The starting design is an antibody Fv that sits across the strands and nearby loops of its target, a DUF6916 domain-containing protein from Actinomycetota. All structures and outcomes here are model predictions, not experimental results.

Target sequence: MDLATATAESFAPLVGEQLALRAPTGEAFDAVLVDVTQGPPGAGRDQFALLFVGGPTPPARQGVFEVAHPSLGRLEIFLVPLGPDGRGERYEAVFG

Starting design: VH: EVKLEESGGGLVQPGGSMKLSCVASGFPFDLSIMNWVRQSPEKGLEWVAEIKIELKNYGTHYAESVKGRFTISRDDSKSSVYLQMNNLRPEDTGIYYCTRGSKLALKYWGQGTLVTVSA VL: DIVLTQSPASLAVSLGQRATISCRASESVSSKEFNGMNWFQQKPGQPPKLLIYSASNLESGVPARFSGSGSGTDFSLNIHPMEEDDIAMYFCQQSLKYPLTFGGGTKLEIK

Modelled complex:
Amino acid sequence: MDLATATAESFAPLVGEQLALRAPTGEAFDAVLVDVTQGPPGAGRDQFALLFVGGPTPPARQGVFEVAHPSLGRLEIFLVPLGPDGRGERYEAVFG
Amino acid sequence: EVKLEESGGGLVQPGGSMKLSCVASGFPFDLSIMNWVRQSPEKGLEWVAEIKIELKNYGTHYAESVKGRFTISRDDSKSSVYLQMNNLRPEDTGIYYCTRGSKLALKYWGQGTLVTVSA
Amino acid sequence: DIVLTQSPASLAVSLGQRATISCRASESVSSKEFNGMNWFQQKPGQPPKLLIYSASNLESGVPARFSGSGSGTDFSLNIHPMEEDDIAMYFCQQSLKYPLTFGGGTKLEIK
């Protein structure tokens, strides 16, 4: 997958899928893509966000994570921890 | 602490039926893809069935050898996954493990429950 | 179905030396730089324990003397240095395509 041209529709089929994440510090864990949110129109593409749930407590620090899945390959995505909810630790990526 | 505890195994005659249960704790079960994997001395480890989560409409996949005979199901309110096995054959004999994982990895495994299909 | 062939079927290694176990897939288990190959250890009376996922990622709590490598159809598990605790069966497993399939196993012993 080419992240420069990816859209919300590129990720929508992966909602409910487990993905392998690797934090910038090297810590590895799996997480579930639980939501893809469409944002406002952007200059080059429309904005969208990905929400992942999983991983250990305390959460990994924000930064560039390796994100892997058979349908995506291996990607580098900037993730920000949002704190836990009833499902576990949350991480957000925003594109746009 | 993650725990997966299988039950319901035992001795059954060919053509018979059996339902396995697995109770899970220590992880977010409702966001977990669950599987059954069996092991026998003759065939080794064999993946049997997978059930996805609500976000995937509880979709299922089965090994060809069990399609039409086995049904995987789950009850998220009980943190449980089940395997209904019908028309059992001697080659279904083995230890049945409940596992958590998907195409990435089968990370958590129970201790297994023995199923013996013998005349 | 993707067939996984492990070699050797049995391996004896001296304490402190390197053990190498190979797994060959009948078709590629790599997609878009994702490697769908995992390694498990199993001791008698226990379920399999995940060691390595996605070819080379060490599972949490697994000693660093375990490592994995490979892509496409050819993969390896390495154990260095060999310790008594490593006496077990080892299985490779592919997760790229349904049905998920396992190798036939490799018995690892002390020489």
């Amino acid at each position: 997958m080419d992240l420069a041209t990816a859209t919300a529709e590129s990720f929508a089929p992966l909602v409910g899928e487990q993905l392998a994440l690797r934090a910038p510090t090297g810590e590895a864990f799996d997480a579930v893509l639980v939501d893809v949110t469409q944002g406002p129109p952007g200059a080059g593409r429309d904005q969208f966000a990905l929400l992942f749930v999983g991983g250990p407590t305390p959460p990994a620090r924000q930064g560039v994570f390796e994100v892997a899945h058979p349908s995506l390959g291996r990607l580098e995505i900037f993730l920000v921890p949002l704190g836990p909810d009833g499902r576990g630790e949350r991480y957000e990526a925003v594109f746009g | 602490e993650v725990k997966l505890e299988e039950s319901g195994g035992g001795l059954v005659q060919p053509g018979g039926s059996m339902k396995l249960s697995c109770v899970a704790s220590g992880f977010p079960f409702d966001l977990s893809i669950m599987n059954w994997v069996r092991q026998s001395p003759e065939k080794g480890l064999e993946w049997v069935a997978e059930i996805k989560i609500e976000l995937k409409n509880y979709g299922t996949h089965y090994a060809e050898s069990v399609k039409g005979r086995f049904t995987i199901s789950r009850d998220d309110s009980k943190s449980s996954v089940y395997l209904q096995m019908n028309n059992l054959r001697p080659e279904d004999t083995g230890i049945y493990y409940c596992t958590r994982g998907s195409k990435l990895a089968l990370k958590y495994w129970g201790q297994g429950t023995l199923v013996t299909v013998s005349a | 179905d993707i067939v996984l062939t492990q070699s050797p079927a049995s391996l004896a290694v001296s304490l402190g030396q390197r053990a190498t176990i190979s797994c060959r897939a009948s078709e590629s288990v790599s997609s878009k730089e994702f490697n769908g190959m995992n390694w498990f250890q199993q001791k008698p009376g226990q379920p399999p324990k995940l060691l390595i996922y996605s070819a080379s990622n060490l599972e949490s709590g697994v000693p660093a003397r375990f490592s994995g490598s490979g892509s496409g159809t050819d993969f390896s598990l390495n154990i260095h240095p060999m310790e008594e605790d490593d006496i077990a069966m080892y299985f490779c497993q592919q997760s790229l395509k349904y049905p998920l399939t396992f190798g036939g196993g490799t018995k690892l012993e002390i020489k």

Binder residues are marked heavy or light and numbered sequentially along each chain, not by an antibody scheme. Heavy K52 and K56 form salt bridges with target E17, and heavy L55 lies against target V15, G16 and V34. CDR-H3 reaches target Q18 to A20 and D30. On the light side, CDR-L1 gathers around target P70, while CDR-L2 reaches target R22. Each step is compared with the parent sequence, the best design so far.

## Step 1: light 31

Q: Light S31 hydrogen bonds to the backbone of target P70. What does light S31N do?

A: Predicted binding is essentially unchanged, and the parent sequence stays. Asparagine makes the same bond, so either small polar side chain seems able to do the job. Next door, light K32 loses its bond to the backbone of target S71.

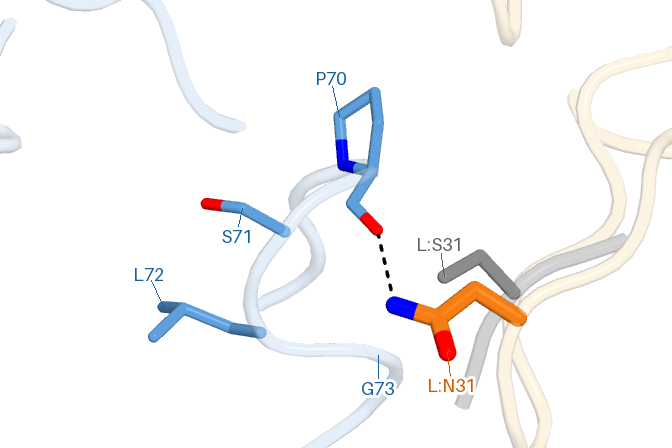
Light S31N beside target P70 to G73, with the old side chain in gray, the new one in orange and target residues in blue. Each close-up shows one of several predicted models, with close polar atoms joined by dashes; the discussion ignores those that don't recur across predictions.

## Step 2: light 57

Q: Light N57 hydrogen bonds to target R22. How does light N57E fare?

A: The modelled interaction gets stronger, and the substitution is carried forward. Glutamate forms salt bridges with target R22 and R74. A negative charge between two arginines probably explains the gain, which comes even though heavy K52 loses its bridge to target E17.

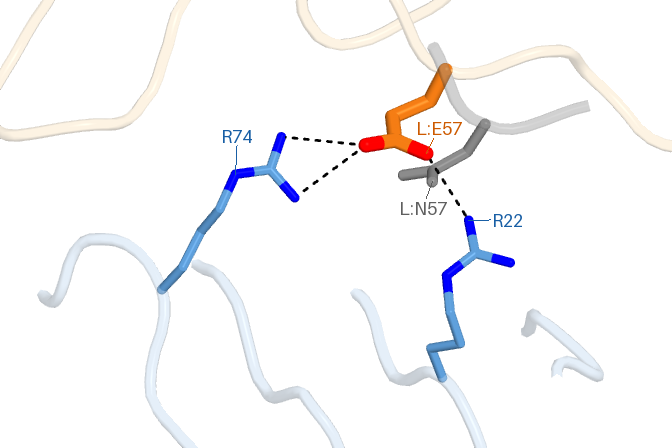
Light N57E with target R22 and R74.

## Step 3: light 100

Q: Light L100, in CDR-L3, has no consistent contact with the target. What happens with light L100R?

A: The variant scores below the parent sequence. Arginine finds no steady partner either, while CDR-H3 loses contacts with target Q18 and D30. The effect may be indirect, with the new charge unsettling that heavy loop.

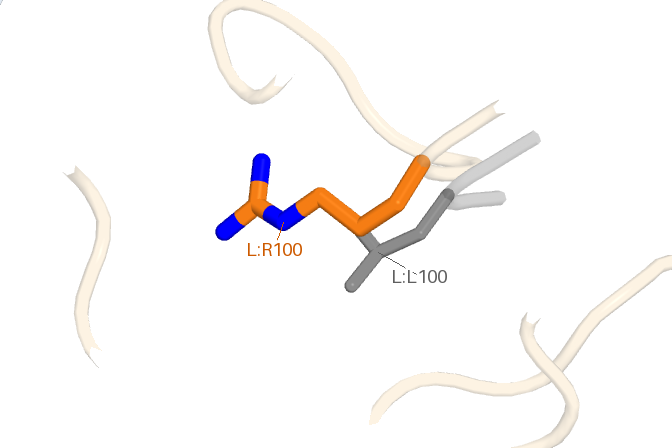
Light L100R, with no target residue near enough to draw.

## Step 4: heavy 102, light 32 and 34

Q: Heavy S102 hydrogen bonds to target Q18, light K32 rests on target L72, and light F34 covers target H69 and P70. What comes of heavy S102P + light K32R + light F34Y?

A: Predicted binding is greatly reduced. Proline touches target Q18 without the hydrogen bond, arginine lies along target S71 to G73 and bonds to the backbone, and tyrosine keeps the old ring's contacts. Proline's rigidity and lack of a donor are plausible causes, but no substitution is isolated.

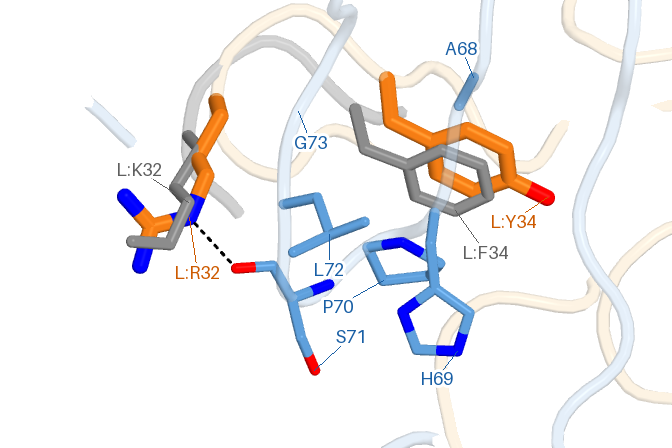
Light K32R + light F34Y alongside target A68 to G73.

## Step 5: heavy 101, light 31 and 34

Q: Heavy G101 grazes target Q18, light S31 bonds to the target P70 backbone, and light F34 sits on target H69 and P70. What about heavy G101S + light S31N + light F34Y?

A: This scores above the parent sequence, and all three are kept. The heavy S101 backbone hydrogen bonds to target Q18. Light N31 bonds to the backbone of target P70 and S71, and light Y34 lies against target P70 and G73. Elsewhere, heavy K52 regains target E17, and target D30 trades its bridge with heavy R100 for a hydrogen bond with heavy S102.

The added hydrogen bonds may help, but the credit belongs to the set: light S31N was neutral alone, and light F34Y was part of a losing combination.

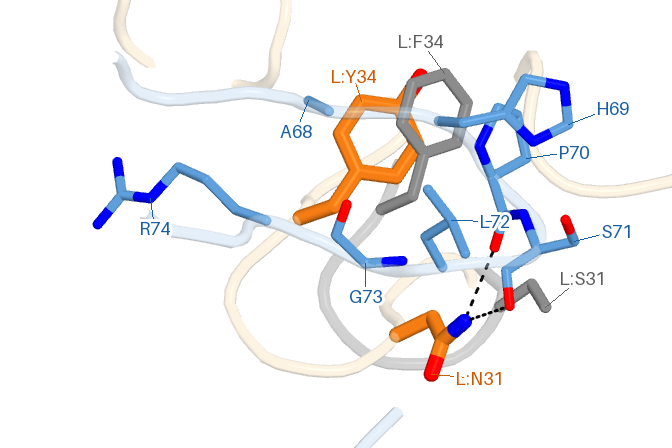
Light S31N + light F34Y next to target A68 to R74.

## Step 6: heavy 55 and 104, light 34

Q: Heavy L55 contacts target V15, G16 and V34, heavy L104 contacts target A20, A68 and P70, and light Y34 contacts target P70 and G73. How does heavy L55S + heavy L104W + light Y34F compare?

A: The modelled interaction gets much weaker. The binder cannot be placed reliably, so its new contacts are unknown. Serine may give up useful nonpolar surface, or tryptophan may crowd its site.

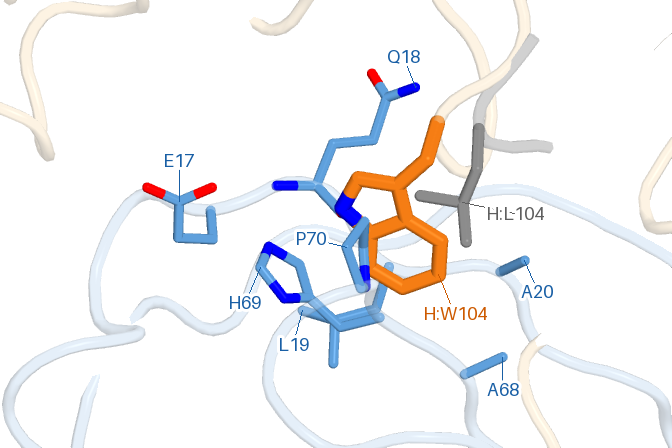
Heavy L104W overlaid on the parent's pose, among target E17 to A20 and A68 to P70.

## Step 7: heavy 33, 55 and 100

Q: Heavy I33 and R100 only brush target Q18 and D30, respectively, while heavy L55 rests on the two target valines. What follows from heavy I33T + L55H + R100H?

A: The design falls far below the parent sequence, again without a trustworthy pose. Like step 6, it makes heavy position 55 more polar, which raises a suspicion but does not establish the cause.

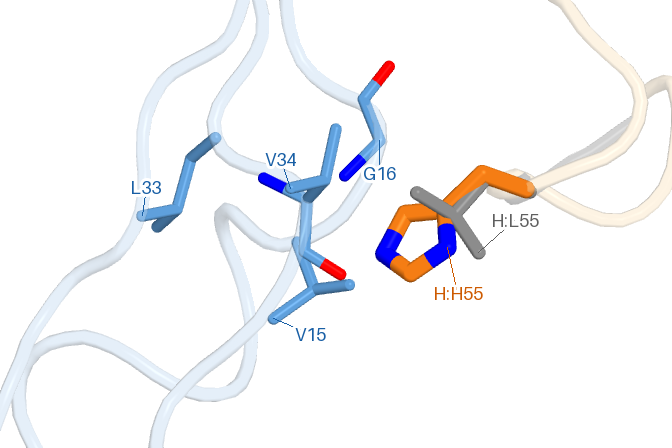
Heavy L55H overlaid on the parent's pose, near target V15, G16, L33 and V34.

## Step 8: heavy 33, 55 and 56

Q: Heavy K56 bridges to target E17 and bonds to the target P13 backbone. Heavy L55 covers target V15, G16 and V34, and heavy I33 skims target Q18. What does heavy I33S + L55T + K56I do?

A: Predicted binding is reduced. Serine still skims target Q18, threonine no longer reaches target V34, and isoleucine makes only glancing contact. Losing both lysine's polar bonds and leucine's reach probably contributes.

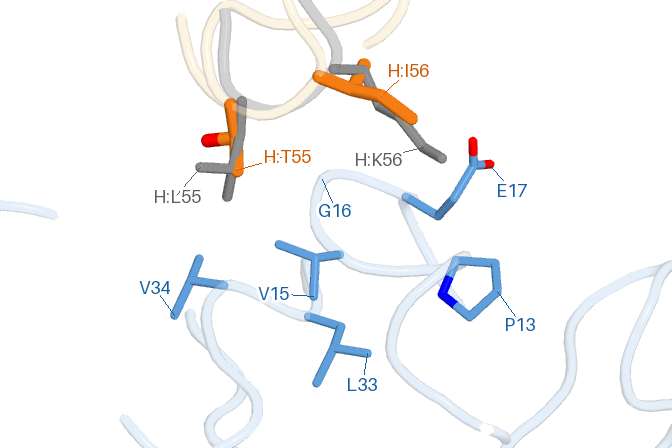
Heavy L55T + K56I with target P13, V15 to E17, L33 and V34.

## Step 9: light 33

Q: Light E33 lies against target R74 and forms a salt bridge with it. What is the effect of light E33A?

A: The modelled interaction becomes far weaker. Alanine is short and uncharged, and it hardly reaches the arginine. Since this is the only substitution, the lost pairing is the likely reason.

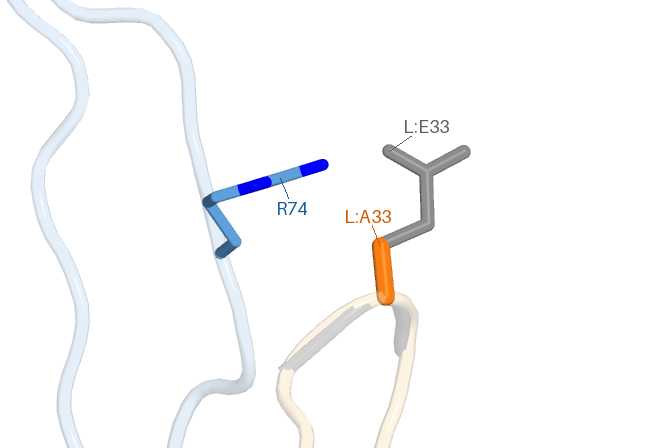
Light E33A opposite target R74.

## Step 10: heavy 104, light 34 and 53

Q: Heavy L104 sits among target A20, A68 and P70, light Y34 meets target P70 and G73, and the framework residue light Y53 hydrogen bonds to target R22. Where does heavy L104H + light Y34I + light Y53L land?

A: Far below the parent sequence. Histidine only grazes the target, isoleucine keeps just target P70, and leucine has no hydroxyl to offer target R22. Light N31 also loses its bond to target P70. Any of these losses could contribute.

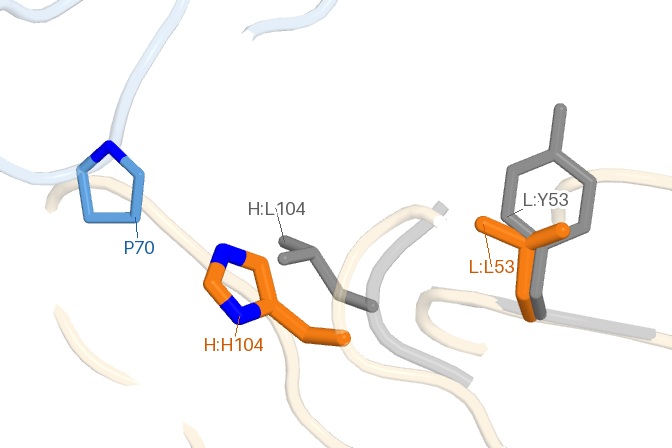
Heavy L104H + light Y53L with target P70, the parent overlaid on the variant's pose.

## Step 11: heavy 56

Q: Heavy K56 lies over target G16, with polar bonds to target E17 and the P13 backbone. What does heavy K56I do alone?

A: Predicted binding is sharply reduced. The binder adopts a different pose, with the isoleucine against target A20, A28 and F29. This suggests that lysine's charge and hydrogen bonding help locate CDR-H2, something a hydrocarbon side chain cannot do in the same way.

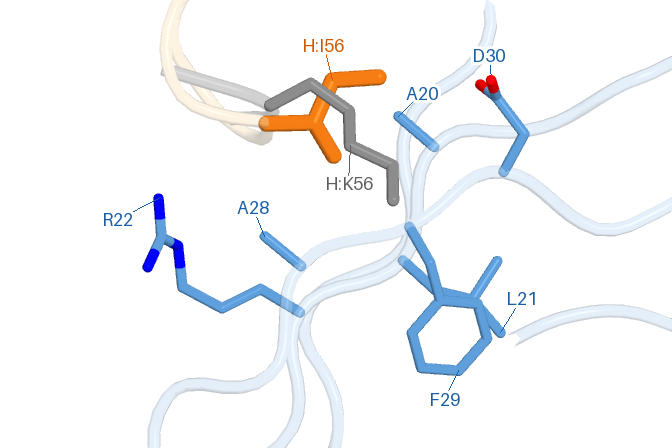
Heavy K56I near target A20 to R22 and A28 to D30, the parent overlaid on the variant's pose.

## Step 12: heavy 32

Q: Heavy S32 makes faint contact with target Q18. How does heavy S32Y compare?

A: It scores about level with the parent sequence and is not kept. The ring settles against target Q18 and D30, and heavy R100 recovers its bridge to target D30. The contacts do not explain why these additions bring no gain.

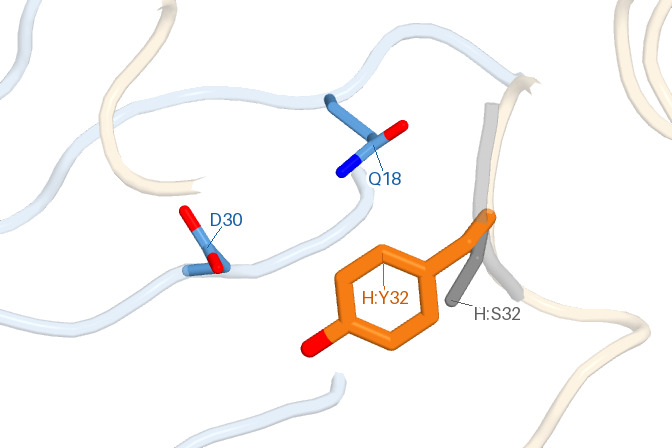
Heavy S32Y beside target Q18 and D30.

## Step 13: heavy 32 and 102, light 34

Q: Heavy S32 brushes target Q18, heavy S102 hydrogen bonds to target D30, and light Y34 rests on target P70 and G73. What happens with heavy S32H + heavy S102E + light Y34T?

A: The modelled interaction gets much weaker, and the pose shifts. Histidine remains peripheral, glutamate puts a negative charge near target D30, and threonine scarcely reaches target P70. Charge repulsion and the missing ring are both reasonable suspects.

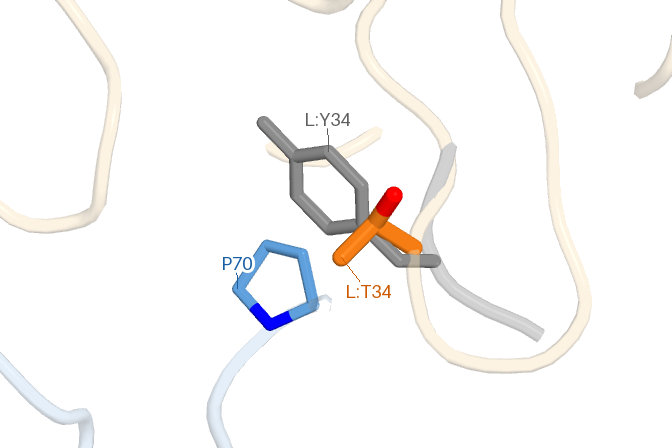
Light Y34T at target P70, the parent overlaid on the variant's pose.

## Step 14: heavy 56 and 104, light 57

Q: Heavy K56 pairs with target E17, heavy L104 touches target A20, A68 and P70, and light E57 pairs with target R22. What comes of heavy K56G + heavy L104Y + light E57D?

A: Predicted binding is greatly reduced. Tyrosine makes broad contact and bonds to the backbone of target Q18 and A68, and aspartate keeps the bridge to target R22. Glycine, however, loses the lysine's polar bonds. Step 11 makes that a likely cause, though the other substitutions are not cleared.

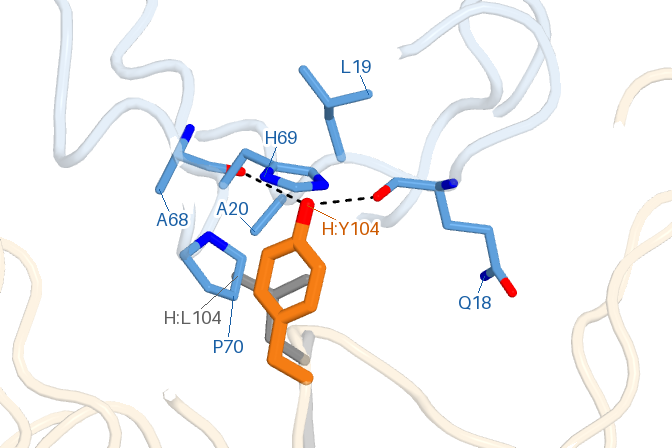
Heavy L104Y among target Q18 to A20 and A68 to P70.

## Step 15: heavy 55

Q: Heavy L55 spans target V15, G16 and V34. What does heavy L55T do alone?

A: It scores far below the parent sequence. Threonine keeps target V15 and G16 but loses V34, suggesting that this patch needs a longer nonpolar side chain. Step 8 included both heavy L55T and K56I yet suffered less than either alone, so these effects do not simply add.

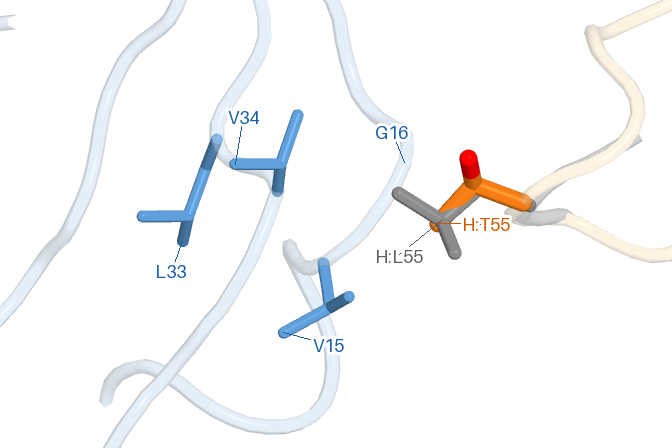
Heavy L55T with target V15, G16, L33 and V34.

## Step 16: heavy 33 and 104, light 96

Q: Heavy I33 grazes target Q18, heavy L104 meets target A20, A68 and P70, and light L96 leans on that same proline. How does heavy I33V + heavy L104D + light L96V fare?

A: The modelled interaction gets weaker. Aspartate retains only target P70, and both valines make little or no contact. Despite a few gains elsewhere, light E33 loses its bridge to target R74. A charge on a nonpolar patch and shorter side chains may share the blame.

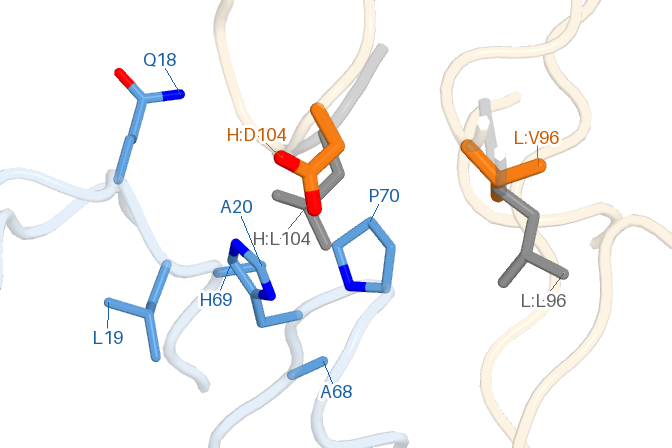
Heavy L104D + light L96V near target Q18 to A20 and A68 to P70.

## Step 17: heavy 52

Q: Heavy K52 forms a salt bridge with target E17. What does heavy K52L change?

A: Predicted binding is reduced. Leucine makes no lasting contact with the target, so this second positive charge near target E17 appears useful.

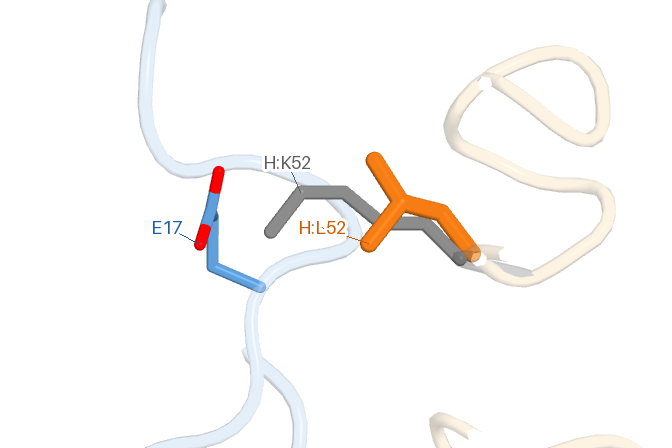
Heavy K52L with target E17.

## The final design

The best design comes from step 5 and scores far above the start. It carries heavy G101S + light S31N + light F34Y + light N57E, and its interface is predicted with confidence.

Final sequence: VH: EVKLEESGGGLVQPGGSMKLSCVASGFPFDLSIMNWVRQSPEKGLEWVAEIKIELKNYGTHYAESVKGRFTISRDDSKSSVYLQMNNLRPEDTGIYYCTRSSKLALKYWGQGTLVTVSA VL: DIVLTQSPASLAVSLGQRATISCRASESVSNKEYNGMNWFQQKPGQPPKLLIYSASELESGVPARFSGSGSGTDFSLNIHPMEEDDIAMYFCQQSLKYPLTFGGGTKLEIK

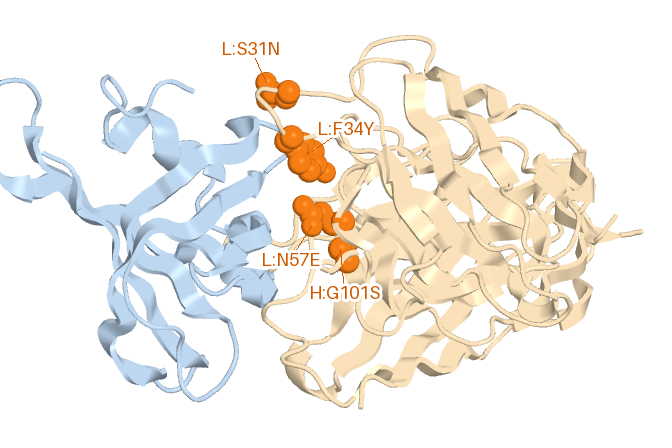
The whole final complex, with the target in pale blue, the binder in pale orange and side chains that differ from the start as orange spheres.

## What this target wants

The predictions favor complementary charges at two sites. Target E17 wants lysines at heavy 52 and 56, with replacement at heavy 56 the more costly. Target R74 and R22 want glutamates at light 33 and 57. Single substitutions support all four, as well as a leucine-sized nonpolar side chain at heavy 55 that reaches target V34.

The evidence for the rest comes from combinations and is less certain. Around target P70, the favored design has leucines at heavy 104 and light 96, an aromatic ring at light 34 and a small hydrogen bond donor at light 31. Serines at heavy 101 and 102 face target Q18 and D30, and light Y53 bonds to target R22.

The predictions argue against removing the paired charges, making heavy 55 shorter or more polar, or putting arginine at light 100. More tentatively, they disfavor proline or an acid at heavy 102, replacing the leucine at heavy 104, and losing the ring at light 34.